Researcher: How does a binder grip a surface where greasy side chains sit among acidic ones, covering the former without stranding the charges? That is the problem on this face of HypA, a nickel metallochaperone for hydrogenase maturation from Pseudomonadota. Our binder is a nanobody, numbered sequentially along its chain rather than by an antibody scheme.

The target sequence is: MHEVSLIEGIVDLVAAEARKQAFSQVRVIRLRLGALGHAEPEALRFCFDAVTNGTIADGARLEIEMVPGRGWCFGCESTALLDERFAACPHCGKAPLQILAGDELQLAELEVD

The starting nanobody is: QVKLQQSGGGLVQPGGSLRLSCAASESITRFYVWGWYRQAPGNQRELVATISSRGTISYADSVKGRFTISRDNAKNTVYLQMNNLEPGDTAVYYCNLIMLRDGFTFKDYWGQGTQVTVSS

Co-folded model of the target and the binder:
């Protein structure tokens, strides 16, 4: 399950930041999760405690905010909302669109101490 | 802009082997996940295998024991060795890279796709 690997990456990023900023405990991890990505929020929640156990993020609360997908249609020369990363333009049917938003996973906030 | 260039693939008889490659146009950052996905006509794209920066590997149940994911960090490349291929493995295979960029953001990159056809 690739959500495990994503959470591992987040924990490693947080551990690197803990060494730089001199904190030792994390209370809240807030993520912004793009709707066009292939990570599922419920799968992230399901594996979070197991993956963070014994790490700097042990006992932390996971918060997830979904970010809608948006793309630029070269045919319409305009922005379109996208339900899927590889979807055709909902207005003209042409593909591919250039993704503008919703394809990222961001560590948006940490609450520490 | 990171680009993923795929190579390998083609037509093979049942029981045969193929090796897929996927190379990134830039150096891979410290925190990343490589993945291989496949999509047969009429189906949704499905996860086949992943390998992370820690070296954690996972496989879909349908390919365990037959497929092996590996990486070469010096070449910014991920591989999929596919053995004992079956007609059900026929699909377009896509490599995927999720890696840390600026602003504590993991960005998602996809290769162009490579057709694998296992003849019946």
């Amino acid at each position: 399950m690739h959500e495990v690997s994503l959470i591992e990456g987040i924990v490693d990023l947080v551990a690197a930041e803990a060494r730089k900023q001199a904190f030792s405990q994390v209370r809240v991890i807030r993520l912004r999760l793009g709707a066009l990505g292939h990570a599922e929020p419920e799968a992230l929640r399901f594996c979070f405690d197991a993956v963070t156990n014994g790490t700097i993020a042990d006992g932390a609360r996971l918060e997830i905010e979904m970010v809608p997908g948006r793309g630029w249609c070269f045919g319409c020369e305009s922005t379109a909302l996208l339900d899927e990363r590889f979807a055709a333009c909902p207005h003209c049917g042409k593909a591919p669109l250039q993704i503008l938003a919703g394809d990222e996973l961001q560590l948006a906030e940490l609450e520490v101490d | 802009q990171v680009k993923l260039q795929q190579s390998g693939g083609g037509l093979v008889q049942p029981g045969g082997s193929l090796r897929l490659s996927c190379a990134a146009s830039e150096s891979i950052t410290r925190f990343y996940v490589w993945g291989w996905y496949r999509q047969a006509p009429g189906n949704q794209r499905e996860l086949v295998a992943t390998i992370s920066s820690r070296g954690t590997i996972s496989y879909a149940d349908s390919v365990k024991g037959r497929f092996t994911i590996s990486r070469d960090n010096a070449k910014n490349t991920v591989y999929l060795q596919m053995n004992n291929l079956e007609p059900g493995d026929t699909a377009v295979y896509y490599c995927n890279l999720i890696m840390l960029r600026d602003g504590f953001t993991f960005k998602d990159y996809w290769g162009q796709g490579t057709q694998v056809t296992v003849s019946s």

Modeller: Every structure and every verdict on binding here comes from computation, not experiment. The nanobody's CDR1 and CDR2 loops lie against the target's N-terminal helix, CDR3 pairs with the target strand containing L105 and L107, and the framework reaches the target's loop residues H38 and F86. Each round is compared with the parent sequence, the best design so far.

Researcher: What happens with T to S at position 29 and K to L at position 107?

Modeller: Computed binding is about level, so the parent sequence stays. Position 29, in CDR1, makes no lasting contact either way. In CDR3, leucine gives up lysine's salt bridge to the target's E104 but still rests against it, suggesting that the charge pair is dispensable.

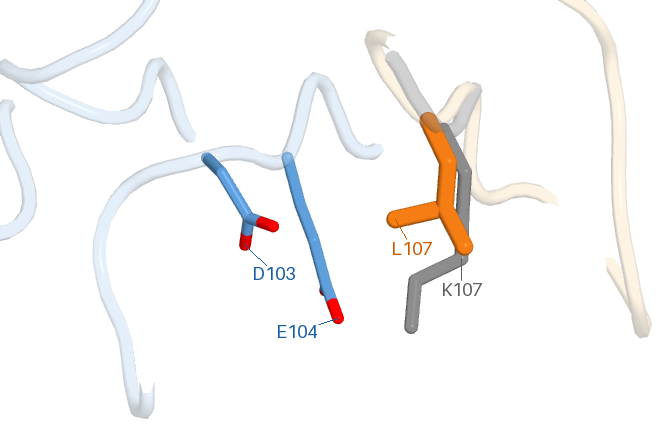
K to L at position 107 beside target D103 and E104, with the old side chain gray, the new one orange and target residues blue. These views use one predicted model apiece and draw its polar contacts as dashes; a bond that most other predictions lack is treated as absent in the text.

Researcher: And T to H at position 50?

Modeller: The prediction hardly moves, and threonine stays. In CDR2 it only grazes the target's H2, whereas histidine lies against target M1 and H2 and hydrogen-bonds to S5. The added contacts bring no evident benefit.

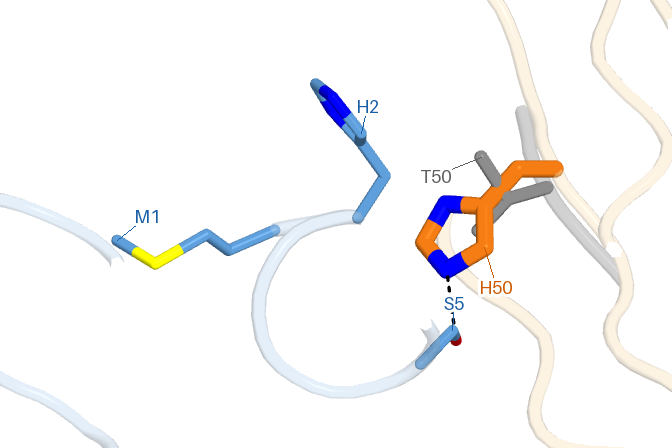
T to H at position 50, with target M1, H2 and S5.

Researcher: How about F to I at position 31, F to L at position 104 and K to L at position 107?

Modeller: That is a predicted gain, and all three enter the parent sequence. In CDR1, I31 keeps phenylalanine's contacts with target D12 and L13 and adds G9. The binder's L104 preserves the contacts with target L13, E17 and L107, while position 107 again loses its salt bridge. The binder's R54 also trades its salt bridge with target E8 for a backbone hydrogen bond. Smaller aliphatic groups may sit better against the helix, but no replacement is isolated.

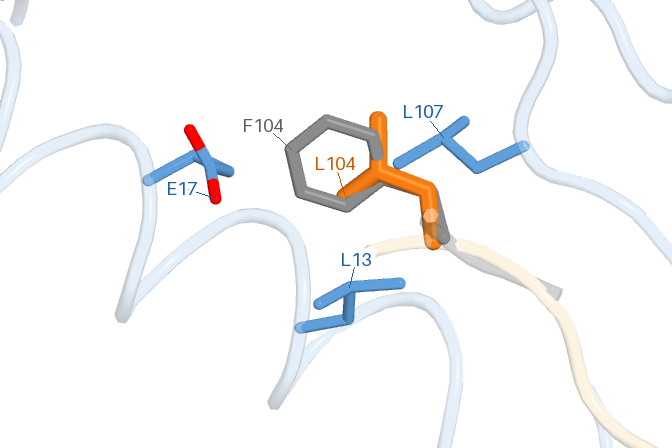
F to L at position 104, with target L13, E17 and L107.

Researcher: What about R to I at position 30, I to V at position 31 and N to Q at position 96?

Modeller: Computed binding drops sharply, with no reliable placement of the nanobody, so none is kept. Removing R30 should ease repulsion from the target's R19. However, valine shortens a side chain that covers the helix, and glutamine may disturb CDR3's hydrogen bond to target H38. The cause remains unresolved.

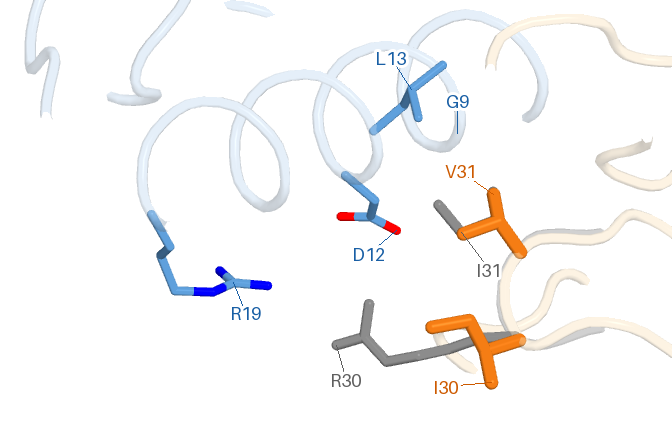
R to I at position 30 and I to V at position 31, with target G9, D12, L13 and R19.

Researcher: And L to K at position 100?

Modeller: It comes out far behind in the prediction, without a convincing bound arrangement. The parent's leucine, in CDR3, sits against the target's L13, and lysine probably brings a charge into a nonpolar spot. Leucine stays.

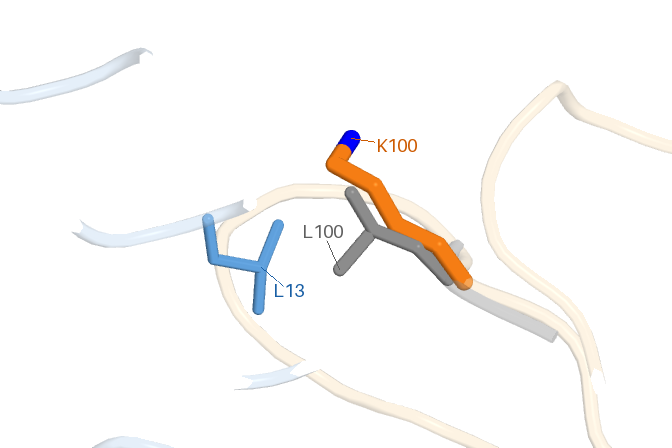
L to K at position 100, with target L13.

Researcher: What of L to D at position 107 with D to E at position 108?

Modeller: The pair is predicted to impair binding and is dropped. Aspartate at 107 puts negative charge beside the target's E104. The longer E108 loses aspartate's hydrogen bond to target H38 and salt bridge to R85, and the binder's Y37, N96 and I98 lose interactions with H38 too. Repulsion and that loosening could both contribute.

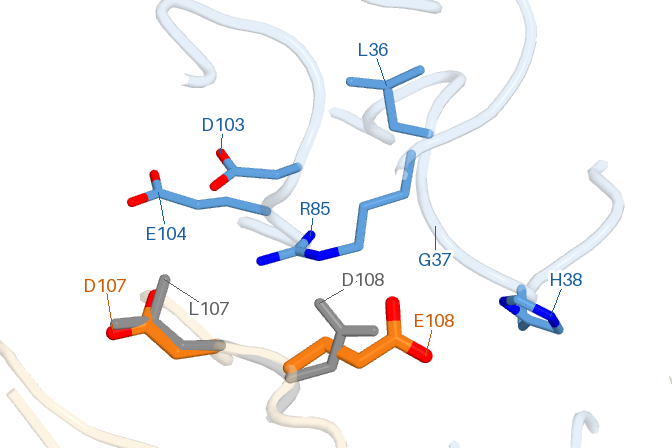
L to D at position 107 and D to E at position 108, with target H38, R85 and E104.

Researcher: How does L to F at position 100 fare?

Modeller: It gives a large predicted loss, and no dependable complex emerges. Phenylalanine is as nonpolar as the leucine it displaces from target L13, so size or shape probably matters too. Leucine is retained.

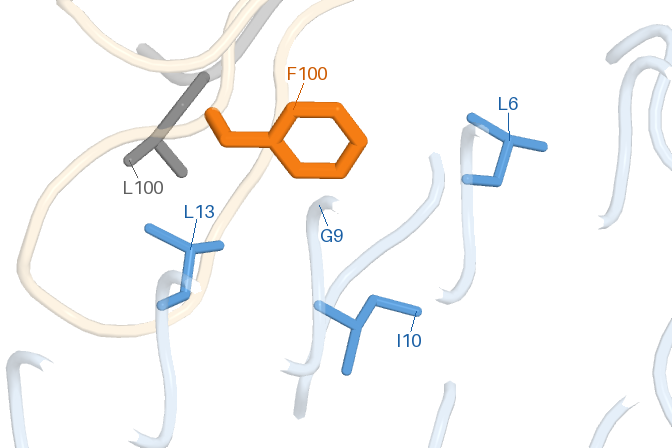
L to F at position 100, with target L6, G9, I10 and L13.

Researcher: And N to Q at position 96, L to T at position 104 and F to Y at position 106?

Modeller: Computed binding falls steeply, and the parent sequence stands. Q96 loses the hydrogen bond to target H38. T104 keeps its backbone pairing but sheds leucine's packing. Y106 leaves target L13 for L6 and I10, hydrogen-bonding to the L6 backbone while still holding L105. Its hydroxyl may suit that greasy pocket poorly, though the blame cannot be assigned.

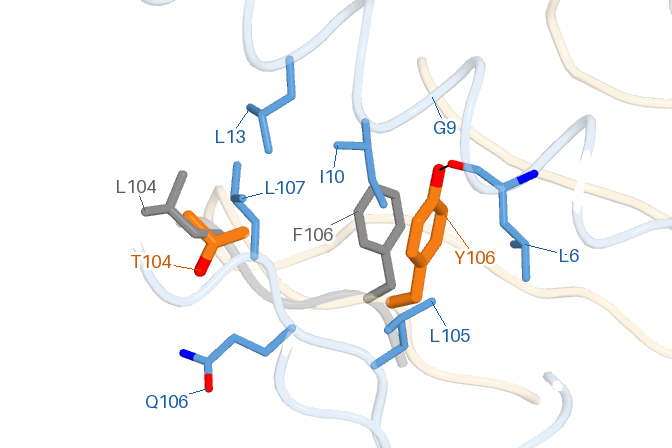
L to T at position 104 and F to Y at position 106, with target L6, I10, L13, L105 and L107.

Researcher: What does L to T at position 104 do alone?

Modeller: Predicted binding is essentially unchanged, and leucine stays. Threonine lets go of target L13 and E17 but still touches target L107 and hydrogen-bonds to its backbone. Strand pairing seems more important here than side-chain bulk, which points to Q96 or Y106 in the previous round.

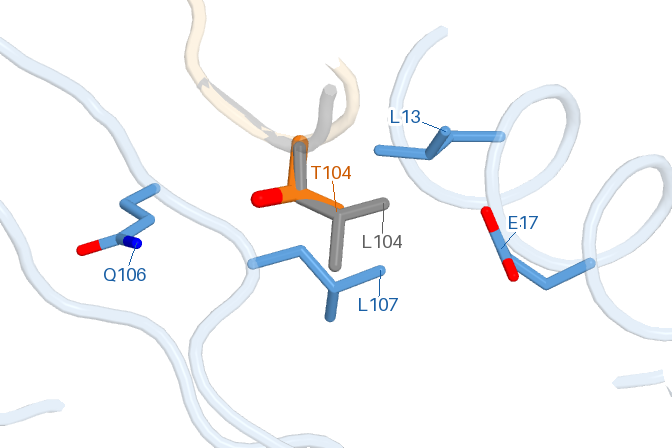
L to T at position 104, with target L13, E17, Q106 and L107.

Researcher: And S to F at position 58?

Modeller: This comes out ahead in the prediction and joins the parent sequence. The CDR2 serine scarcely reaches the target's M1, whereas phenylalanine lies against both M1 and V4. The ring probably helps by burying exposed nonpolar surface at the start of the helix.

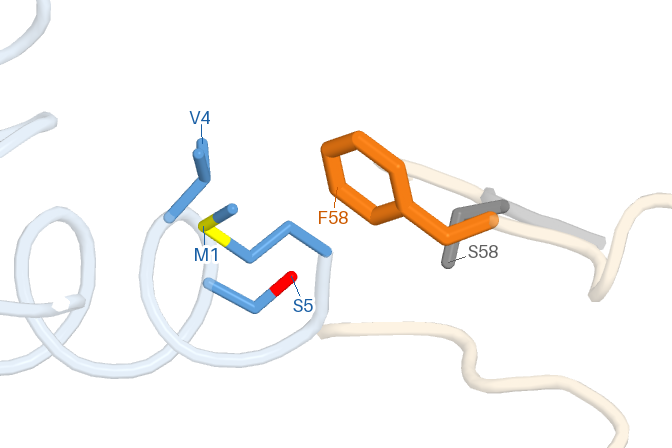
S to F at position 58, with target M1, V4 and S5.

Researcher: What about I to D at position 98 with D to Y at position 108?

Modeller: There is no clear predicted change, so neither is adopted. In CDR3, D98 keeps isoleucine's contacts with target L6 and H38 and adds hydrogen bonds to H2 and H38. Y108 exchanges its hydrogen bond to H38 for packing on target G37, H38, D103 and E104, while the binder's F106 slips off L13. Gains and costs may cancel.

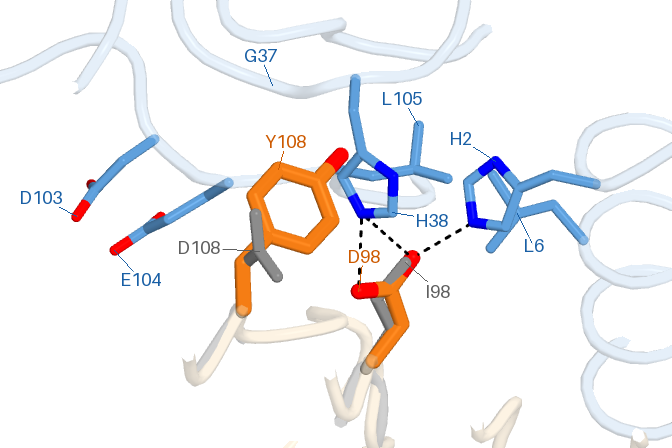
I to D at position 98 and D to Y at position 108, with target H2, L6, H38, D103 and E104.

Researcher: And L to H at position 107 with D to N at position 108?

Modeller: Computed binding goes up, and both are carried forward. H107 hydrogen-bonds to the target's E104, which leucine merely rested against. N108 loses the bond to target H38 and only brushes G37 and D103. The binder's Y37 and I98 also loosen from H38, while F106 gains target I10. Removing a negative charge near the acidic D103 and E104 may help, but the replacements share the credit.

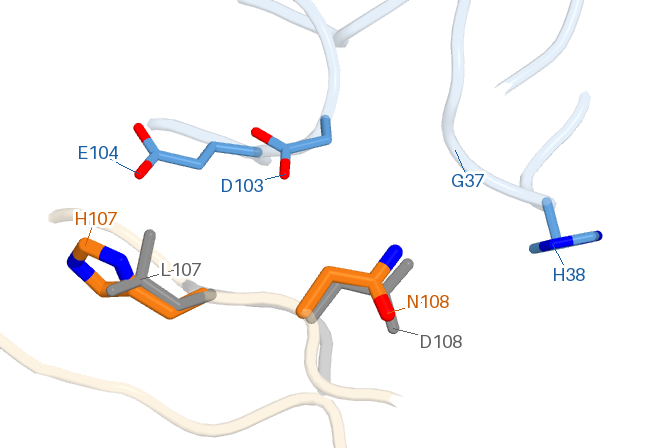
L to H at position 107 and D to N at position 108, with target G37, H38, D103 and E104.

Researcher: How about S to L at position 52?

Modeller: The predicted loss is severe, with no trustworthy binding position, and serine stays. It lies in CDR2, just within reach of target S5 and E8. Its light contact may reflect a narrow gap that leucine overfills.

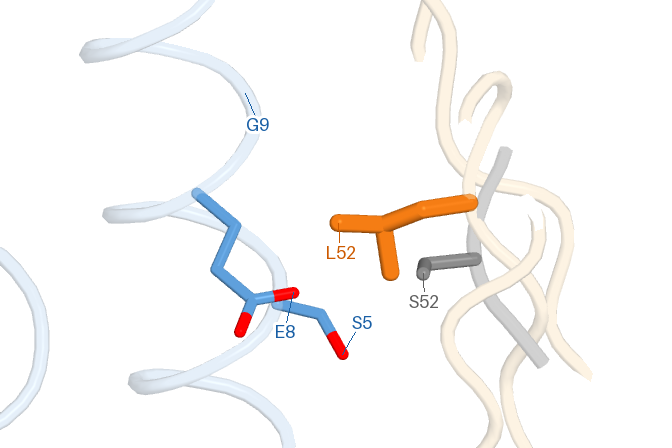
S to L at position 52, with target S5, E8 and G9.

Researcher: And H to K at position 107?

Modeller: The two are roughly tied in the prediction, so histidine remains. Lysine replaces the hydrogen bond to target E104 with packing and a salt bridge. Once again, that charge pair seems to offer no advantage.

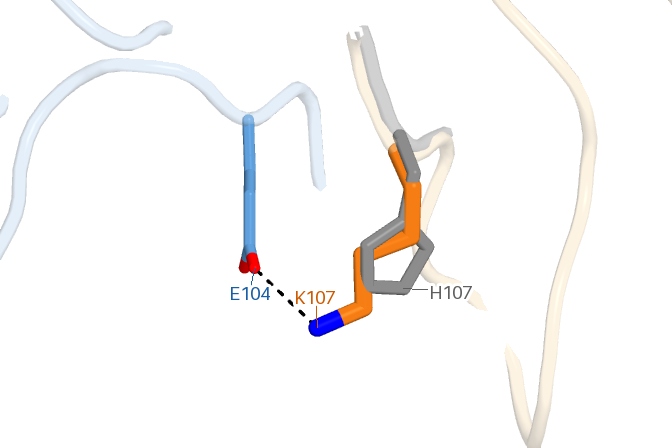
H to K at position 107, with target E104.

Researcher: What happens with F to E at position 106?

Modeller: It is predicted to impair binding heavily, leaving no credible complex. The parent's ring sits among target G9, I10, L13 and L105, between helix and strand. Glutamate would presumably bury a charge there while covering less surface. Phenylalanine is kept.

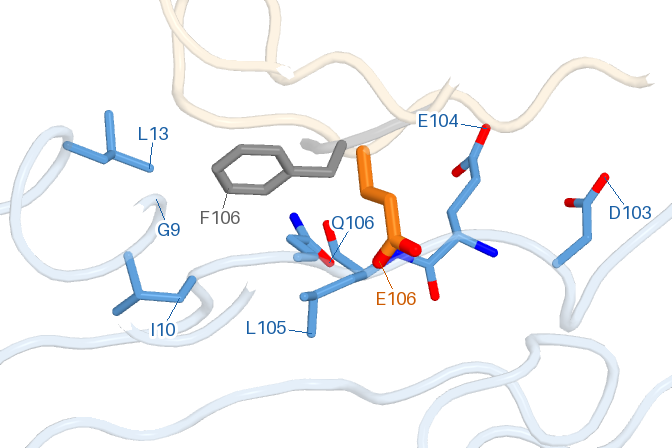
F to E at position 106, laid onto the earlier design's pose, with target G9, I10, L13 and L105.

Researcher: And T to S at position 56?

Modeller: Computed binding goes down, so threonine stays in CDR2. Both residues hydrogen-bond to the target's E8, and the contacts do not explain the difference. Threonine's methyl group might steady the loop.

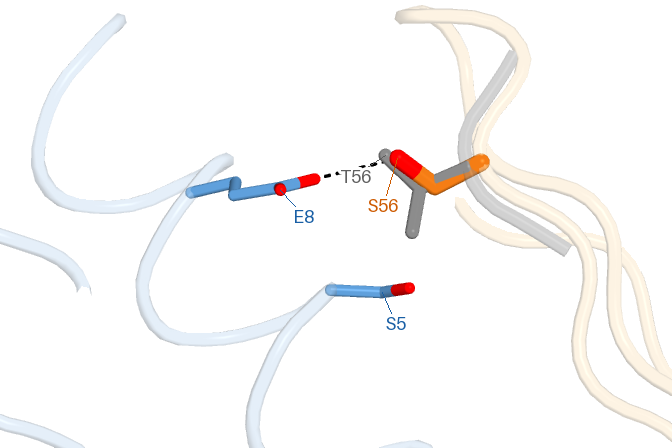
T to S at position 56, with target S5 and E8.

Researcher: What of L to F at position 100 with F to V at position 106?

Modeller: The swap falls far behind in the prediction and is discarded. F100 spreads from target L13 onto G9 and I10, while V106 retreats to target L105 alone. Backbone bonds from the binder's 104 and 106 to the target strand disappear, despite new contacts elsewhere. Moving the ring apparently cannot preserve the strand pairing, although F100 already fared badly alone.

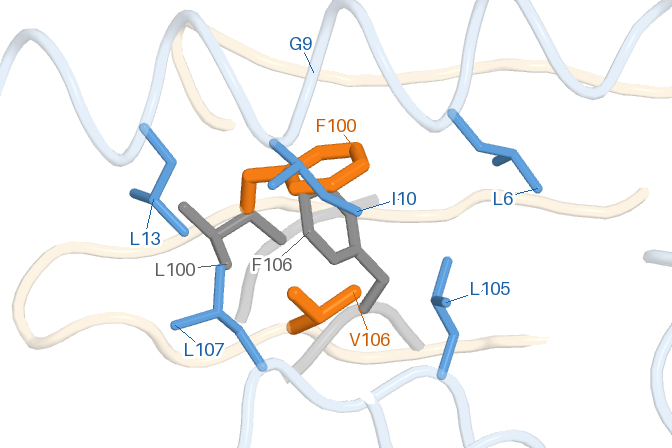
L to F at position 100 and F to V at position 106, with target G9, I10, L13, L105 and L107.

Researcher: And I to S at position 31, S to P at position 52 and F to L at position 106?

Modeller: Together they give a major predicted loss and no well-defined complex, so the parent sequence holds. Serine would cover less of target G9, D12 and L13, proline could distort CDR2, and leucine may underfill the ring's pocket. Any of these might be responsible.

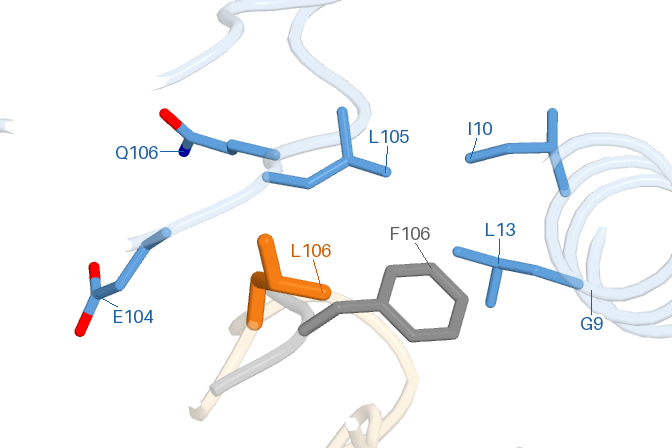
F to L at position 106, laid onto the earlier design's pose, with target G9, I10, L13 and L105.

Researcher: How does F to R at position 58 fare?

Modeller: It comes out behind in the prediction, and phenylalanine stays. Arginine only skims target M1 and V4, and the binder's T50 loses target H2. Interactions with target H38 return but evidently do not compensate. Like serine, arginine seems a poorer cover for this nonpolar patch.

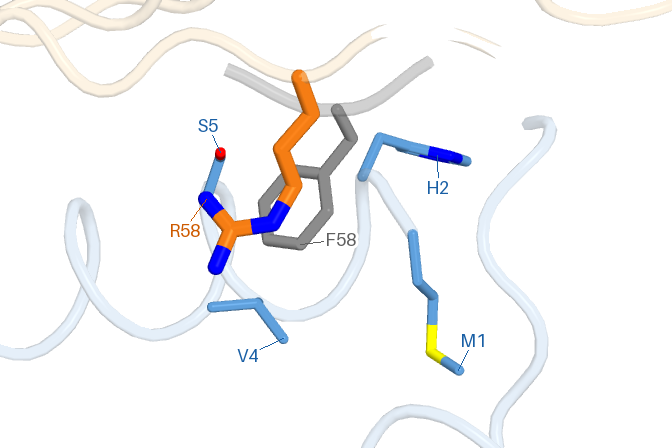
F to R at position 58, with target M1, H2, V4 and S5.

Researcher: Which design is best overall?

Modeller: The one carrying I31, F58, L104, H107 and N108, which comes out far ahead of the start in the prediction, with a confidently modelled interface.

Its sequence is: QVKLQQSGGGLVQPGGSLRLSCAASESITRIYVWGWYRQAPGNQRELVATISSRGTIFYADSVKGRFTISRDNAKNTVYLQMNNLEPGDTAVYYCNLIMLRDGLTFHNYWGQGTQVTVSS

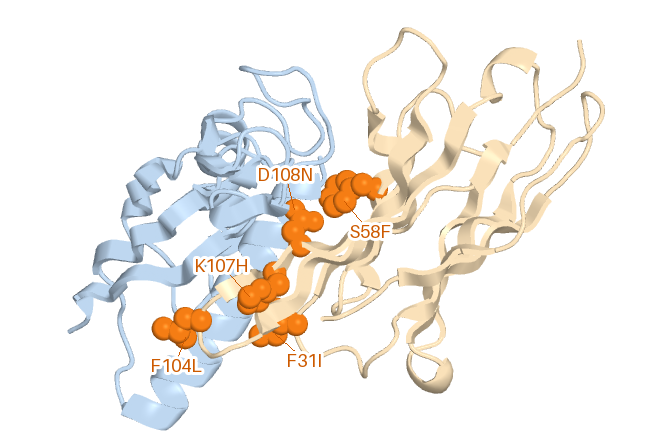
The whole final complex, with the target pale blue, the binder pale orange and side chains that differ from the start as orange spheres.

Researcher: What does this target want from a binder?

Modeller: The predictions favor well-fitted nonpolar cover along the target's helix: the binder's F106 between helix and strand, L100 against L13, and F58 over M1 and V4, with I31 beside G9 as part of a favorable combination. They favor backbone pairing from binder positions 104 and 106 to target L107 and L105, with some side-chain freedom at 104.

On the polar rim, they favor a small residue at binder position 52, threonine at 56 facing target E8, and histidine or lysine at 107 alongside a neutral N108. They disfavor charge at 58, 100 or 106, a ring at 100 and, less certainly, an acid facing target E104. Extra polar contacts alone are not expected to ensure tighter binding.